Q: The target is an mRNA interferase from Brevundimonas: MVQRGEIWWIKLDPTVGHKIRKTRPCVIVSPDAMNRSGASIIVPLTGGGAHRRFRVPASVQDKPGSAAVDQVRTVDHTRLGRRIGEADPRLLREVLAVLREMFED

The starting nanobody, numbered sequentially along its chain: QVQLQESGGGLVQPGGSLRLSCIASGRTSSILVIGWFRQVPGKERTFVSGILLIRGSAYYVNSVKGRFTISRDRAKNTVYLQMNSLKPEDTAVYYCAALDLETLKMYWGQGTQVTVSS

This is the structural model for those sequences.
Amino acid sequence: MVQRGEIWWIKLDPTVGHKIRKTRPCVIVSPDAMNRSGASIIVPLTGGGAHRRFRVPASVQDKPGSAAVDQVRTVDHTRLGRRIGEADPRLLREVLAVLREMFED
Amino acid sequence: QVQLQESGGGLVQPGGSLRLSCIASGRTSSILVIGWFRQVPGKERTFVSGILLIRGSAYYVNSVKGRFTISRDRAKNTVYLQMNSLKPEDTAVYYCAALDLETLKMYWGQGTQVTVSS
Repeated sequence: MVQRGEIWWIKLDPTVGHKIRKTRPCVIVSPDAMNRSGASIIVPLTGGGAHRRFRVPASVQDKPGSAAVDQVRTVDHTRLGRRIGEADPRLLREVLAVLREMFED
Repeated sequence: QVQLQESGGGLVQPGGSLRLSCIASGRTSSILVIGWFRQVPGKERTFVSGILLIRGSAYYVNSVKGRFTISRDRAKNTVYLQMNSLKPEDTAVYYCAALDLETLKMYWGQGTQVTVSS
């Protein structure tokens, strides 16, 4: 079903001060043992900001963008839309490295 | 590697409460999430609740929202699951689990039995 490294359209709640709910491509970073239980940890992909702190350059549907590691969150699978594809294994590794950097701060 | 020790399970009547504890020890510096899974005999473990350590944000599956609360005590390296309004369908072995970013593996405790019965 949902597997680590897949990219899915996911409905995200707005952050404080932002009113627009948005469906965004997101990378699944949780292990499959968690994914089988109906929830996943995800990192959203955005259309820009690759040089911003805690962002990793990424291609999103053949367009430049970034993985917003600073926006990591858990979502239930009722928020998942369609599967887009799979992330480059290098992208997944870099996302995890940035998560560790944020945690050690 | 991280080691996890659960406690707090037991027998309780419907509507009762229990608090589970999970003490993390060993190498904890790279743990992204600590959470709880539960397992009924003959079925796979299912995720119940987790806390993302870098943000302190909590997540719950729908069947336990409003009844269970996950929290942590950073000083004691302990994660708690407060389980209120318990139902017979909550009966299971509850496992603490941690995701380690350095090894990319889930690590598990030994499990603690929760039984909700009249």

A: All structures and binding effects here are computed predictions, with no laboratory measurement behind them.

Q: Step one swaps S29T in the binder's CDR1 and L101F in CDR3. The starting design has no reliable placement, so neither old residue has contacts to report. What happens?

A: Predicted binding is stronger, and this becomes the parent, the best design so far. F101 packs against the target's R100 and F103, while T29 only grazes target F103. The ring may give the loop a foothold, but the swaps cannot be judged separately.

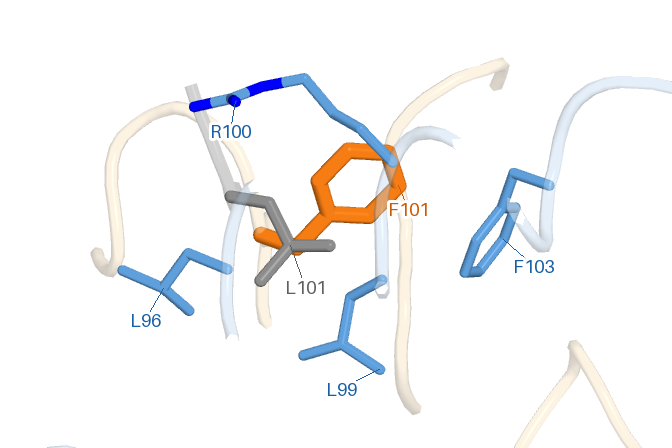
L101F beside target L96, L99, R100 and F103, with the old side chain gray, the new one orange and target residues blue. Throughout, dashed lines are the polar contacts of just the one model drawn; the text goes by what most predictions agree on, which may be fewer bonds.

Q: What about S30F with L99F? Binder S30, in CDR1, has no lasting contact, and binder L99, in CDR3, rests on target P31.

A: Predicted binding is much stronger, and both swaps carry forward. F30 lies against target R100, F99 keeps the P31 contact, and binder L32 and L52 now reach target I41. Burying more nonpolar surface probably helps, though either ring could be responsible.

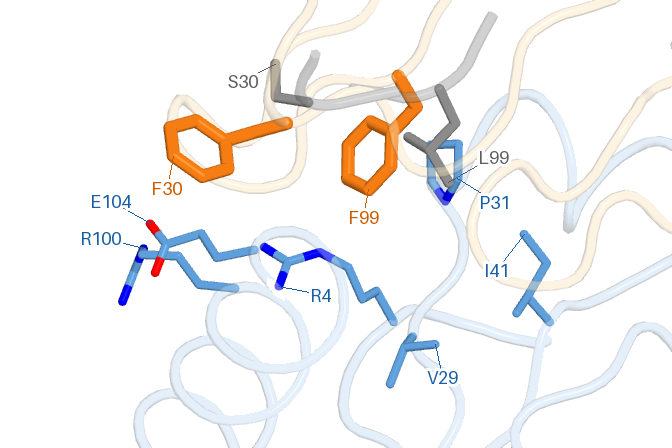
S30F and L99F with target P31, I41 and R100.

Q: Next come I54Y and L104I. In CDR2, I54 touches target L99, M102 and F103; in CDR3, L104 touches target R4 and L96.

A: Predicted binding is about the same, so the parent stays. Y54 keeps M102 and F103, and I104 keeps R4. Binder R55 loses its hydrogen bonds to the target backbone, while L32 gains target F103. Both replacements can still pack, which may explain the tolerance.

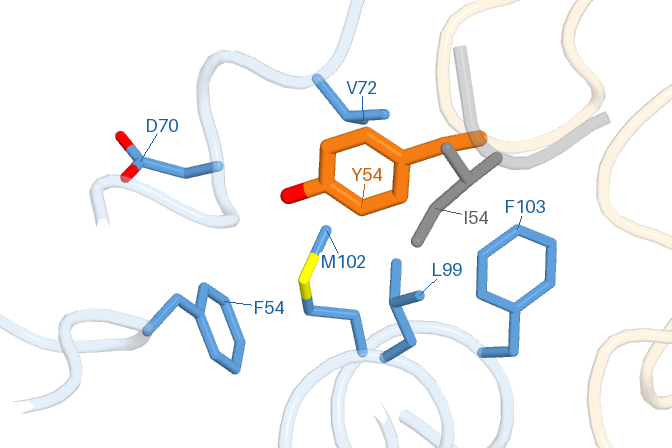
I54Y near target L99, M102 and F103.

Q: How do L32F and F101W fare? L32, in CDR1, sits on target I41 and L99, and F101 on target L99, R100 and F103.

A: They make predicted binding much weaker and are dropped. The binder no longer has a dependable placement. Two larger side chains around target L99 might crowd it, but there are no contacts to confirm that.

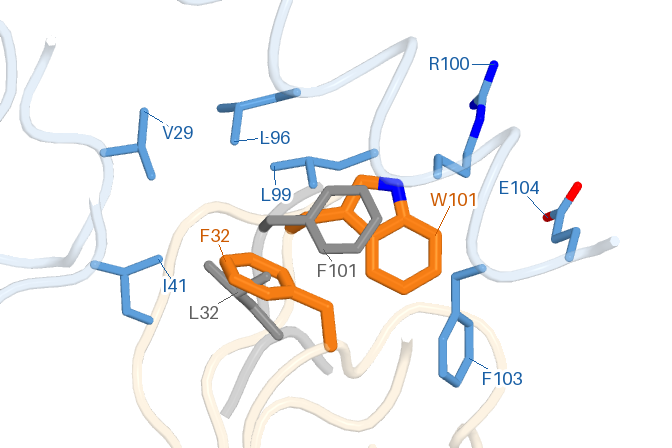
L32F and F101W with target I41, L99, R100 and F103.

Q: L52I changes a CDR2 leucine that packs against target I41, V72 and R73. What follows?

A: Predicted binding becomes much weaker, and leucine stays. I52 keeps only R73, and binder Y59 loses its hydrogen bond to target D76. Isoleucine branches closer to the backbone, so shape seems to matter here beyond being hydrophobic.

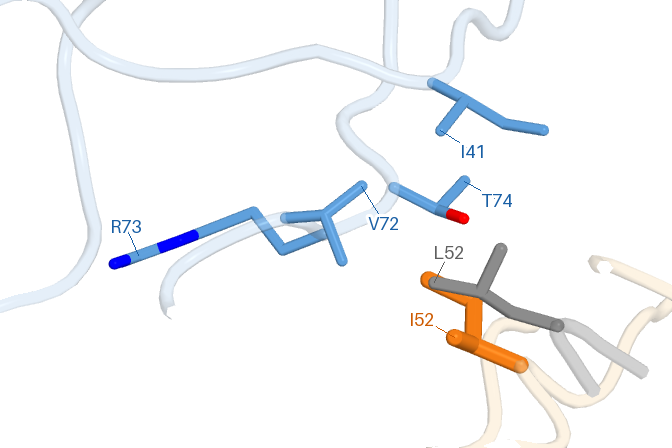
L52I against target I41, V72, R73 and T74.

Q: And V33P, where the CDR1 valine touches target I41?

A: The parent stands, because predicted binding is much weaker. P33 makes no steady contact, binder L32 also leaves I41, and binder E44 loses a salt bridge to target R36. Proline restricts the backbone and lacks an amide hydrogen, so it may distort the loop's base.

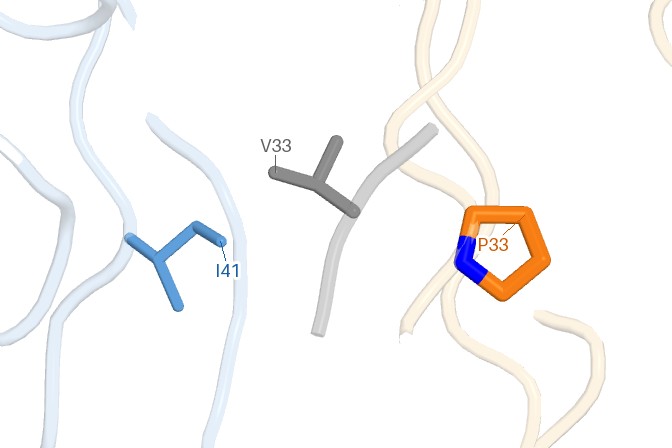
V33P beside target I41.

Q: Now Y59L with F101K. Y59, in CDR2, packs on target A39 and T74 and hydrogen-bonds to D76; F101 covers target L99, R100 and F103.

A: The pair gives much weaker predicted binding and is discarded. L59 touches target T74, V75 and D76 without the hydrogen bond. K101 keeps the old partners and bonds to the backbone of target L99 and R100, but puts a positive charge near an arginine. That charge or the lost bond could be the cost.

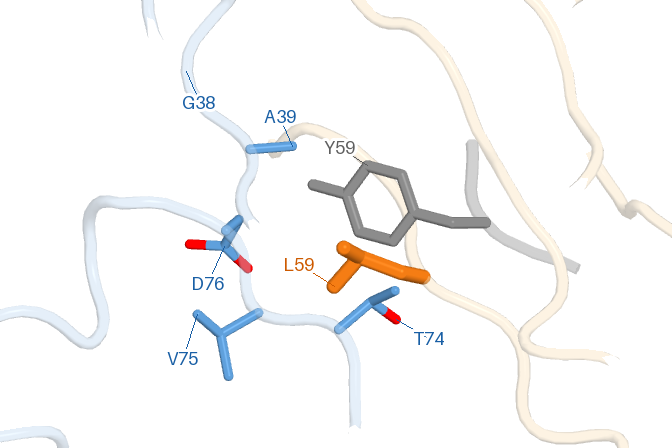
Y59L with target A39, T74, V75 and D76.

Q: What do L32Y and F99I do? L32 contacts target I41 and L99, and F99 contacts target P31.

A: Predicted binding is weaker, so neither is kept. I99 still meets P31, but Y32 lies on target L99, R100 and F103, away from I41. Binder E44 also loses its salt bridge. Tyrosine may fit poorly beside I41, though losing the ring at 99 could matter too.

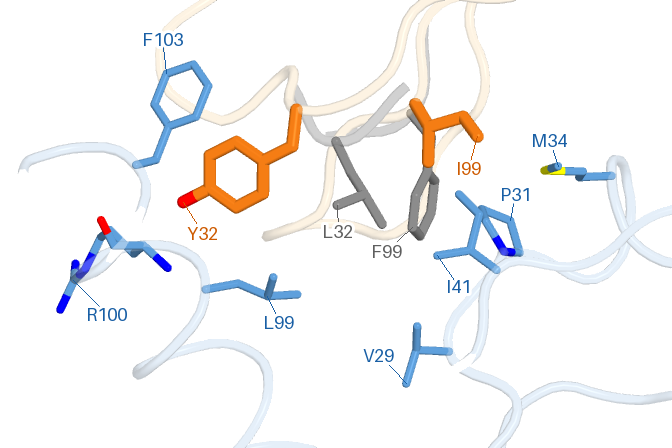
L32Y and F99I with target P31, I41, L99, R100 and F103.

Q: The next step pairs L52V with F99L. L52 rests on target I41, V72 and R73, and F99 on target P31.

A: Much weaker binding is predicted, with no trustworthy placement, and the parent remains. Valine branches early, like the isoleucine tried at 52, and may fit as poorly. Its effect cannot be separated from that of F99L.

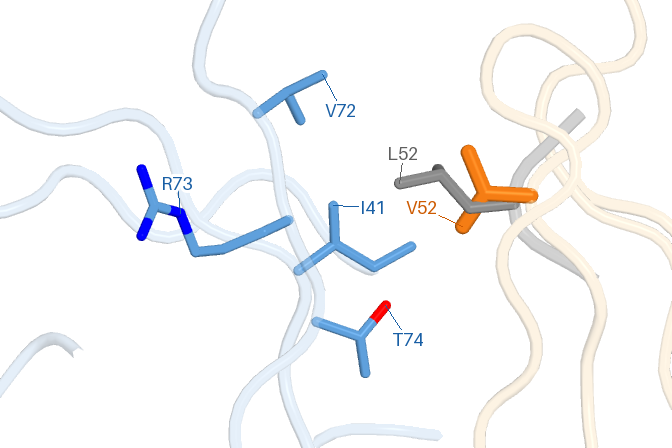
L52V laid onto the parent's pose, with target I41, V72, R73 and T74.

Q: What if F99L comes with I54V? F99 touches target P31, and I54 touches target L99, M102 and F103.

A: Again predicted binding is much weaker, the placement is uncertain, and the swaps are dropped. Both shrink hydrophobic side chains, possibly leaving gaps. Every step removing F99 has cost something, but always alongside another swap.

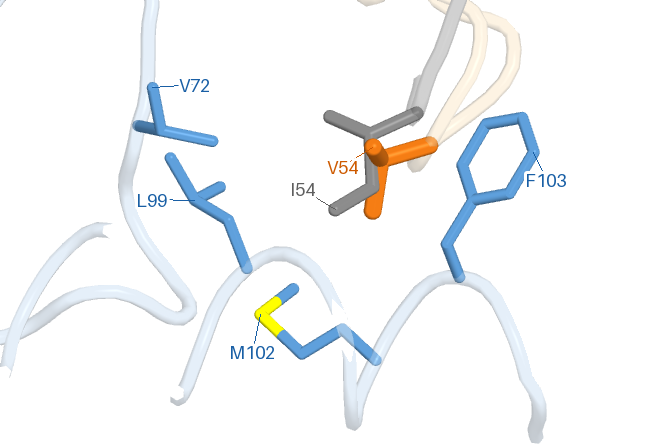
I54V near target V72, L99, M102 and F103.

Q: How about F30W alone? F30 lies against target R100.

A: Predicted binding comes out weaker, so phenylalanine stays. W30 keeps R100 and adds target F103 and E104. The contacts do not explain the decline: touching more residues need not mean fitting better.

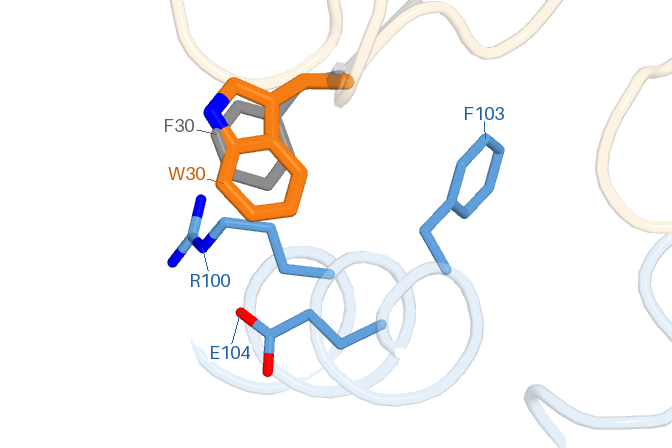
F30W with target R100, F103 and E104.

Q: F101L restores the starting residue, replacing a ring that packs on target L99, R100 and F103. What is the result?

A: Predicted binding is much stronger, making this the new parent. L101 keeps all three partners, and its backbone hydrogen-bonds to R100. Binder F30 gains target F103, F99 gains target R4, and W108 gains target A33. The smaller side chain may let its neighbors settle closer. The gain in step one may therefore have come from S29T, or the preference at 101 may have shifted once F30 and F99 arrived.

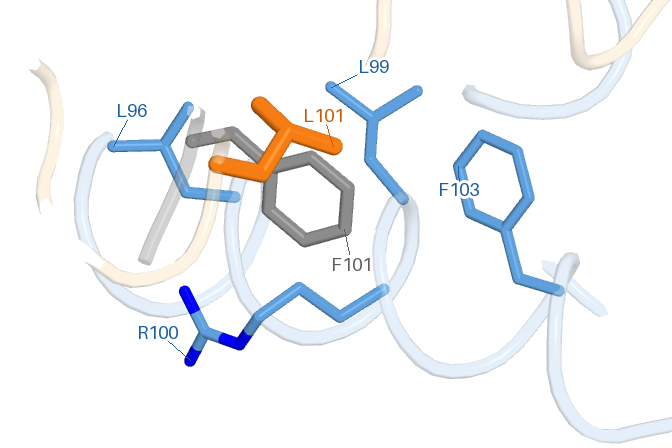
F101L beside target L96, L99, R100 and F103.

Q: What does L52Y do to the leucine's site on target I41, V72 and R73?

A: It leaves predicted binding much weaker and is not kept. Y52 holds all three contacts and adds hydrogen bonds to target T74, but binder I54 loses target L99 and F37 loses target A33. The ring may shift the binder. Together with isoleucine and valine, this suggests a site suited to leucine's shape.

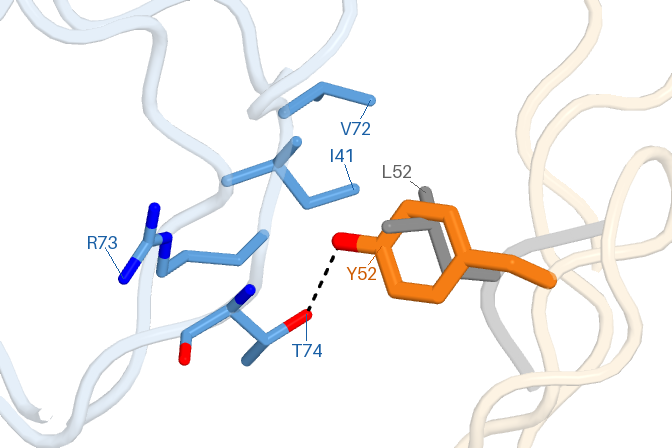
L52Y with target I41, V72, R73 and T74.

Q: Next door in CDR2 is L53F. L53 packs on target F103.

A: Weaker binding is predicted, and leucine remains. F53 touches the same residue and gains nothing, so the contacts offer no clear reason.

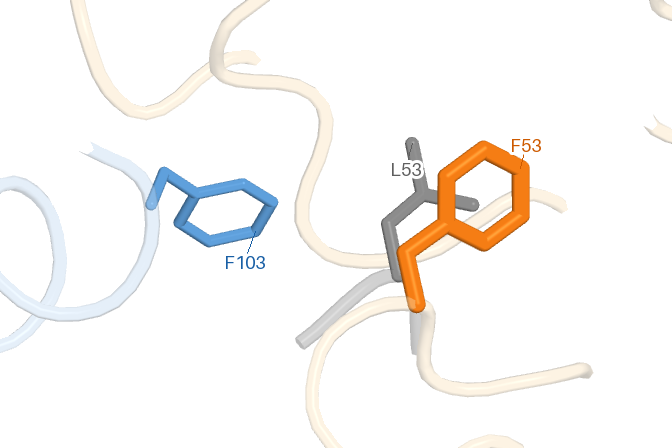
L53F beside target F103.

Q: And T29D with L104G? T29 only brushes target F103, while L104 packs on target L96.

A: Predicted binding turns much weaker, and both are discarded. D29 still just grazes F103. G104 makes a backbone hydrogen bond to target R4 but loses L96. Binder E102 gains a salt bridge to target R100 as L101 loses its bond there. Lost packing and a looser loop are plausible causes, though the new charge at 29 may contribute.

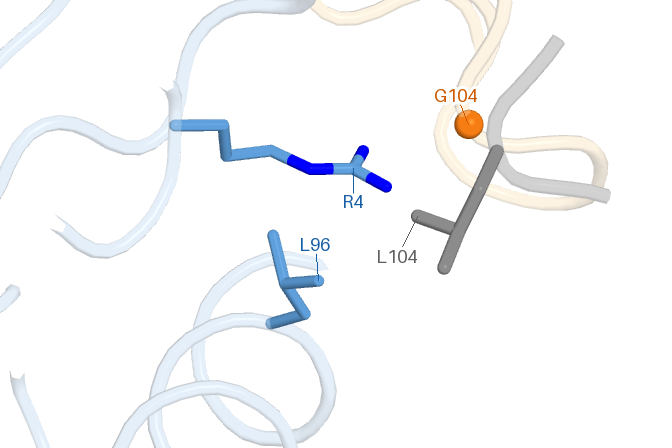
L104G with target R4 and L96.

Q: Now V33F with Y59E. V33 touches target I41; Y59 packs on target A39, T74, V75 and D76 and hydrogen-bonds to D76.

A: Predicted binding is stronger, and this becomes the parent. F33 spans target M34 and I41. E59 keeps T74, V75 and D76, bonds to the D76 backbone and forms a salt bridge with target R79. Fuller hydrophobic packing and a matched charge both look helpful, but neither is isolated.

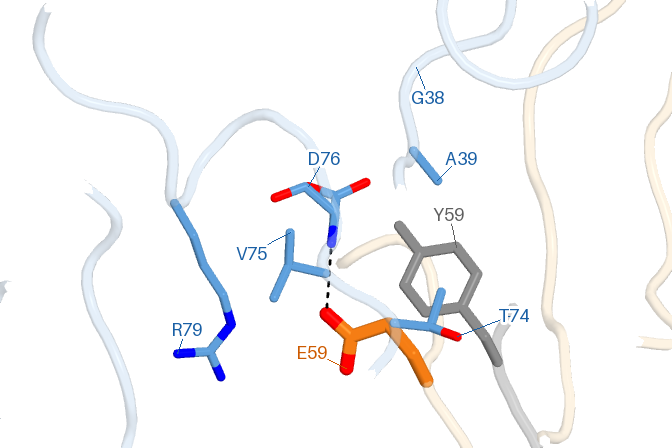
Y59E with target T74, V75, D76 and R79.

Q: What comes of F33R and L101T? F33 sits on target M34 and I41, and L101 on target L99, R100 and F103.

A: The prediction is much weaker binding with no settled placement, so the parent is retained. Both swaps put polar groups on largely nonpolar patches, where shedding water is probably costly. Either could be responsible.

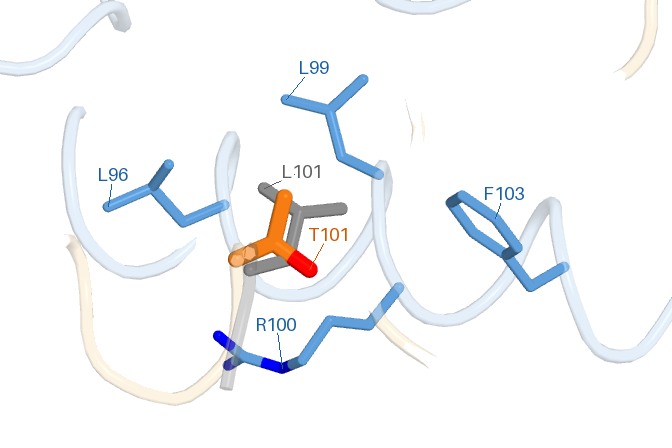
L101T laid onto the parent's pose, with target L96, L99, R100 and F103.

Q: What about R55G? This CDR2 arginine hydrogen-bonds to the backbone of target D70.

A: Predicted binding hardly changes, and the parent stays. G55 has no stable contact, and binder L32 loses target F103. The hydrogen bond seems dispensable, as the step with I54Y also suggested.

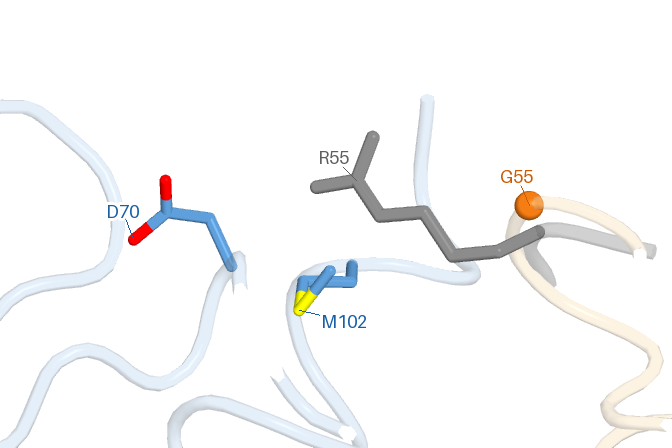
R55G near target D70 and M102.

Q: Which design is best overall?

A: The one from the V33F and Y59E step, with a confidently modelled interface and much stronger predicted binding than the start. It carries S29T, S30F, V33F, Y59E and L99F, with leucine restored at 101: QVQLQESGGGLVQPGGSLRLSCIASGRTTFILFIGWFRQVPGKERTFVSGILLIRGSAEYVNSVKGRFTISRDRAKNTVYLQMNSLKPEDTAVYYCAAFDLETLKMYWGQGTQVTVSS

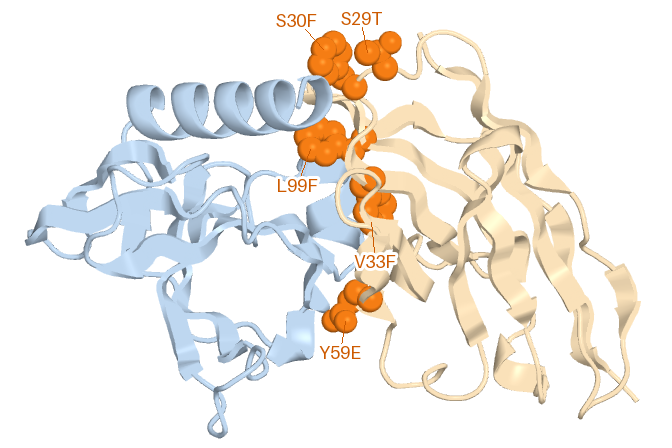
The final complex, with the target pale blue, the binder pale orange and side chains that differ from the start as orange spheres.

Q: What does this target want from a binder?

A: The predictions favor closely fitted hydrophobic side chains on two patches. Binder F30, I54 and L101 cover the target helix bearing L99, R100, M102 and F103, with L104 on nearby L96. Binder F33, L52 and F99 gather around target I41, reaching M34, V72 and P31 respectively, and L32 bridges the patches. Binder framework residues F37, R45 and F47 hold target S37, and glutamate at 59 pairs with target R79.

Single swaps give the firmest preferences: leucine at binder positions 52, 53 and 101, phenylalanine over tryptophan at 30, and no proline at 33, while R55 is optional. Support for F33, E59 and F99 comes from paired swaps. Those also argue, less firmly, against rings at 32, smaller side chains at 54, 99 and 104, and polar groups at 33 and 101. Extra bulk or hydrogen bonds alone do not ensure stronger predicted binding.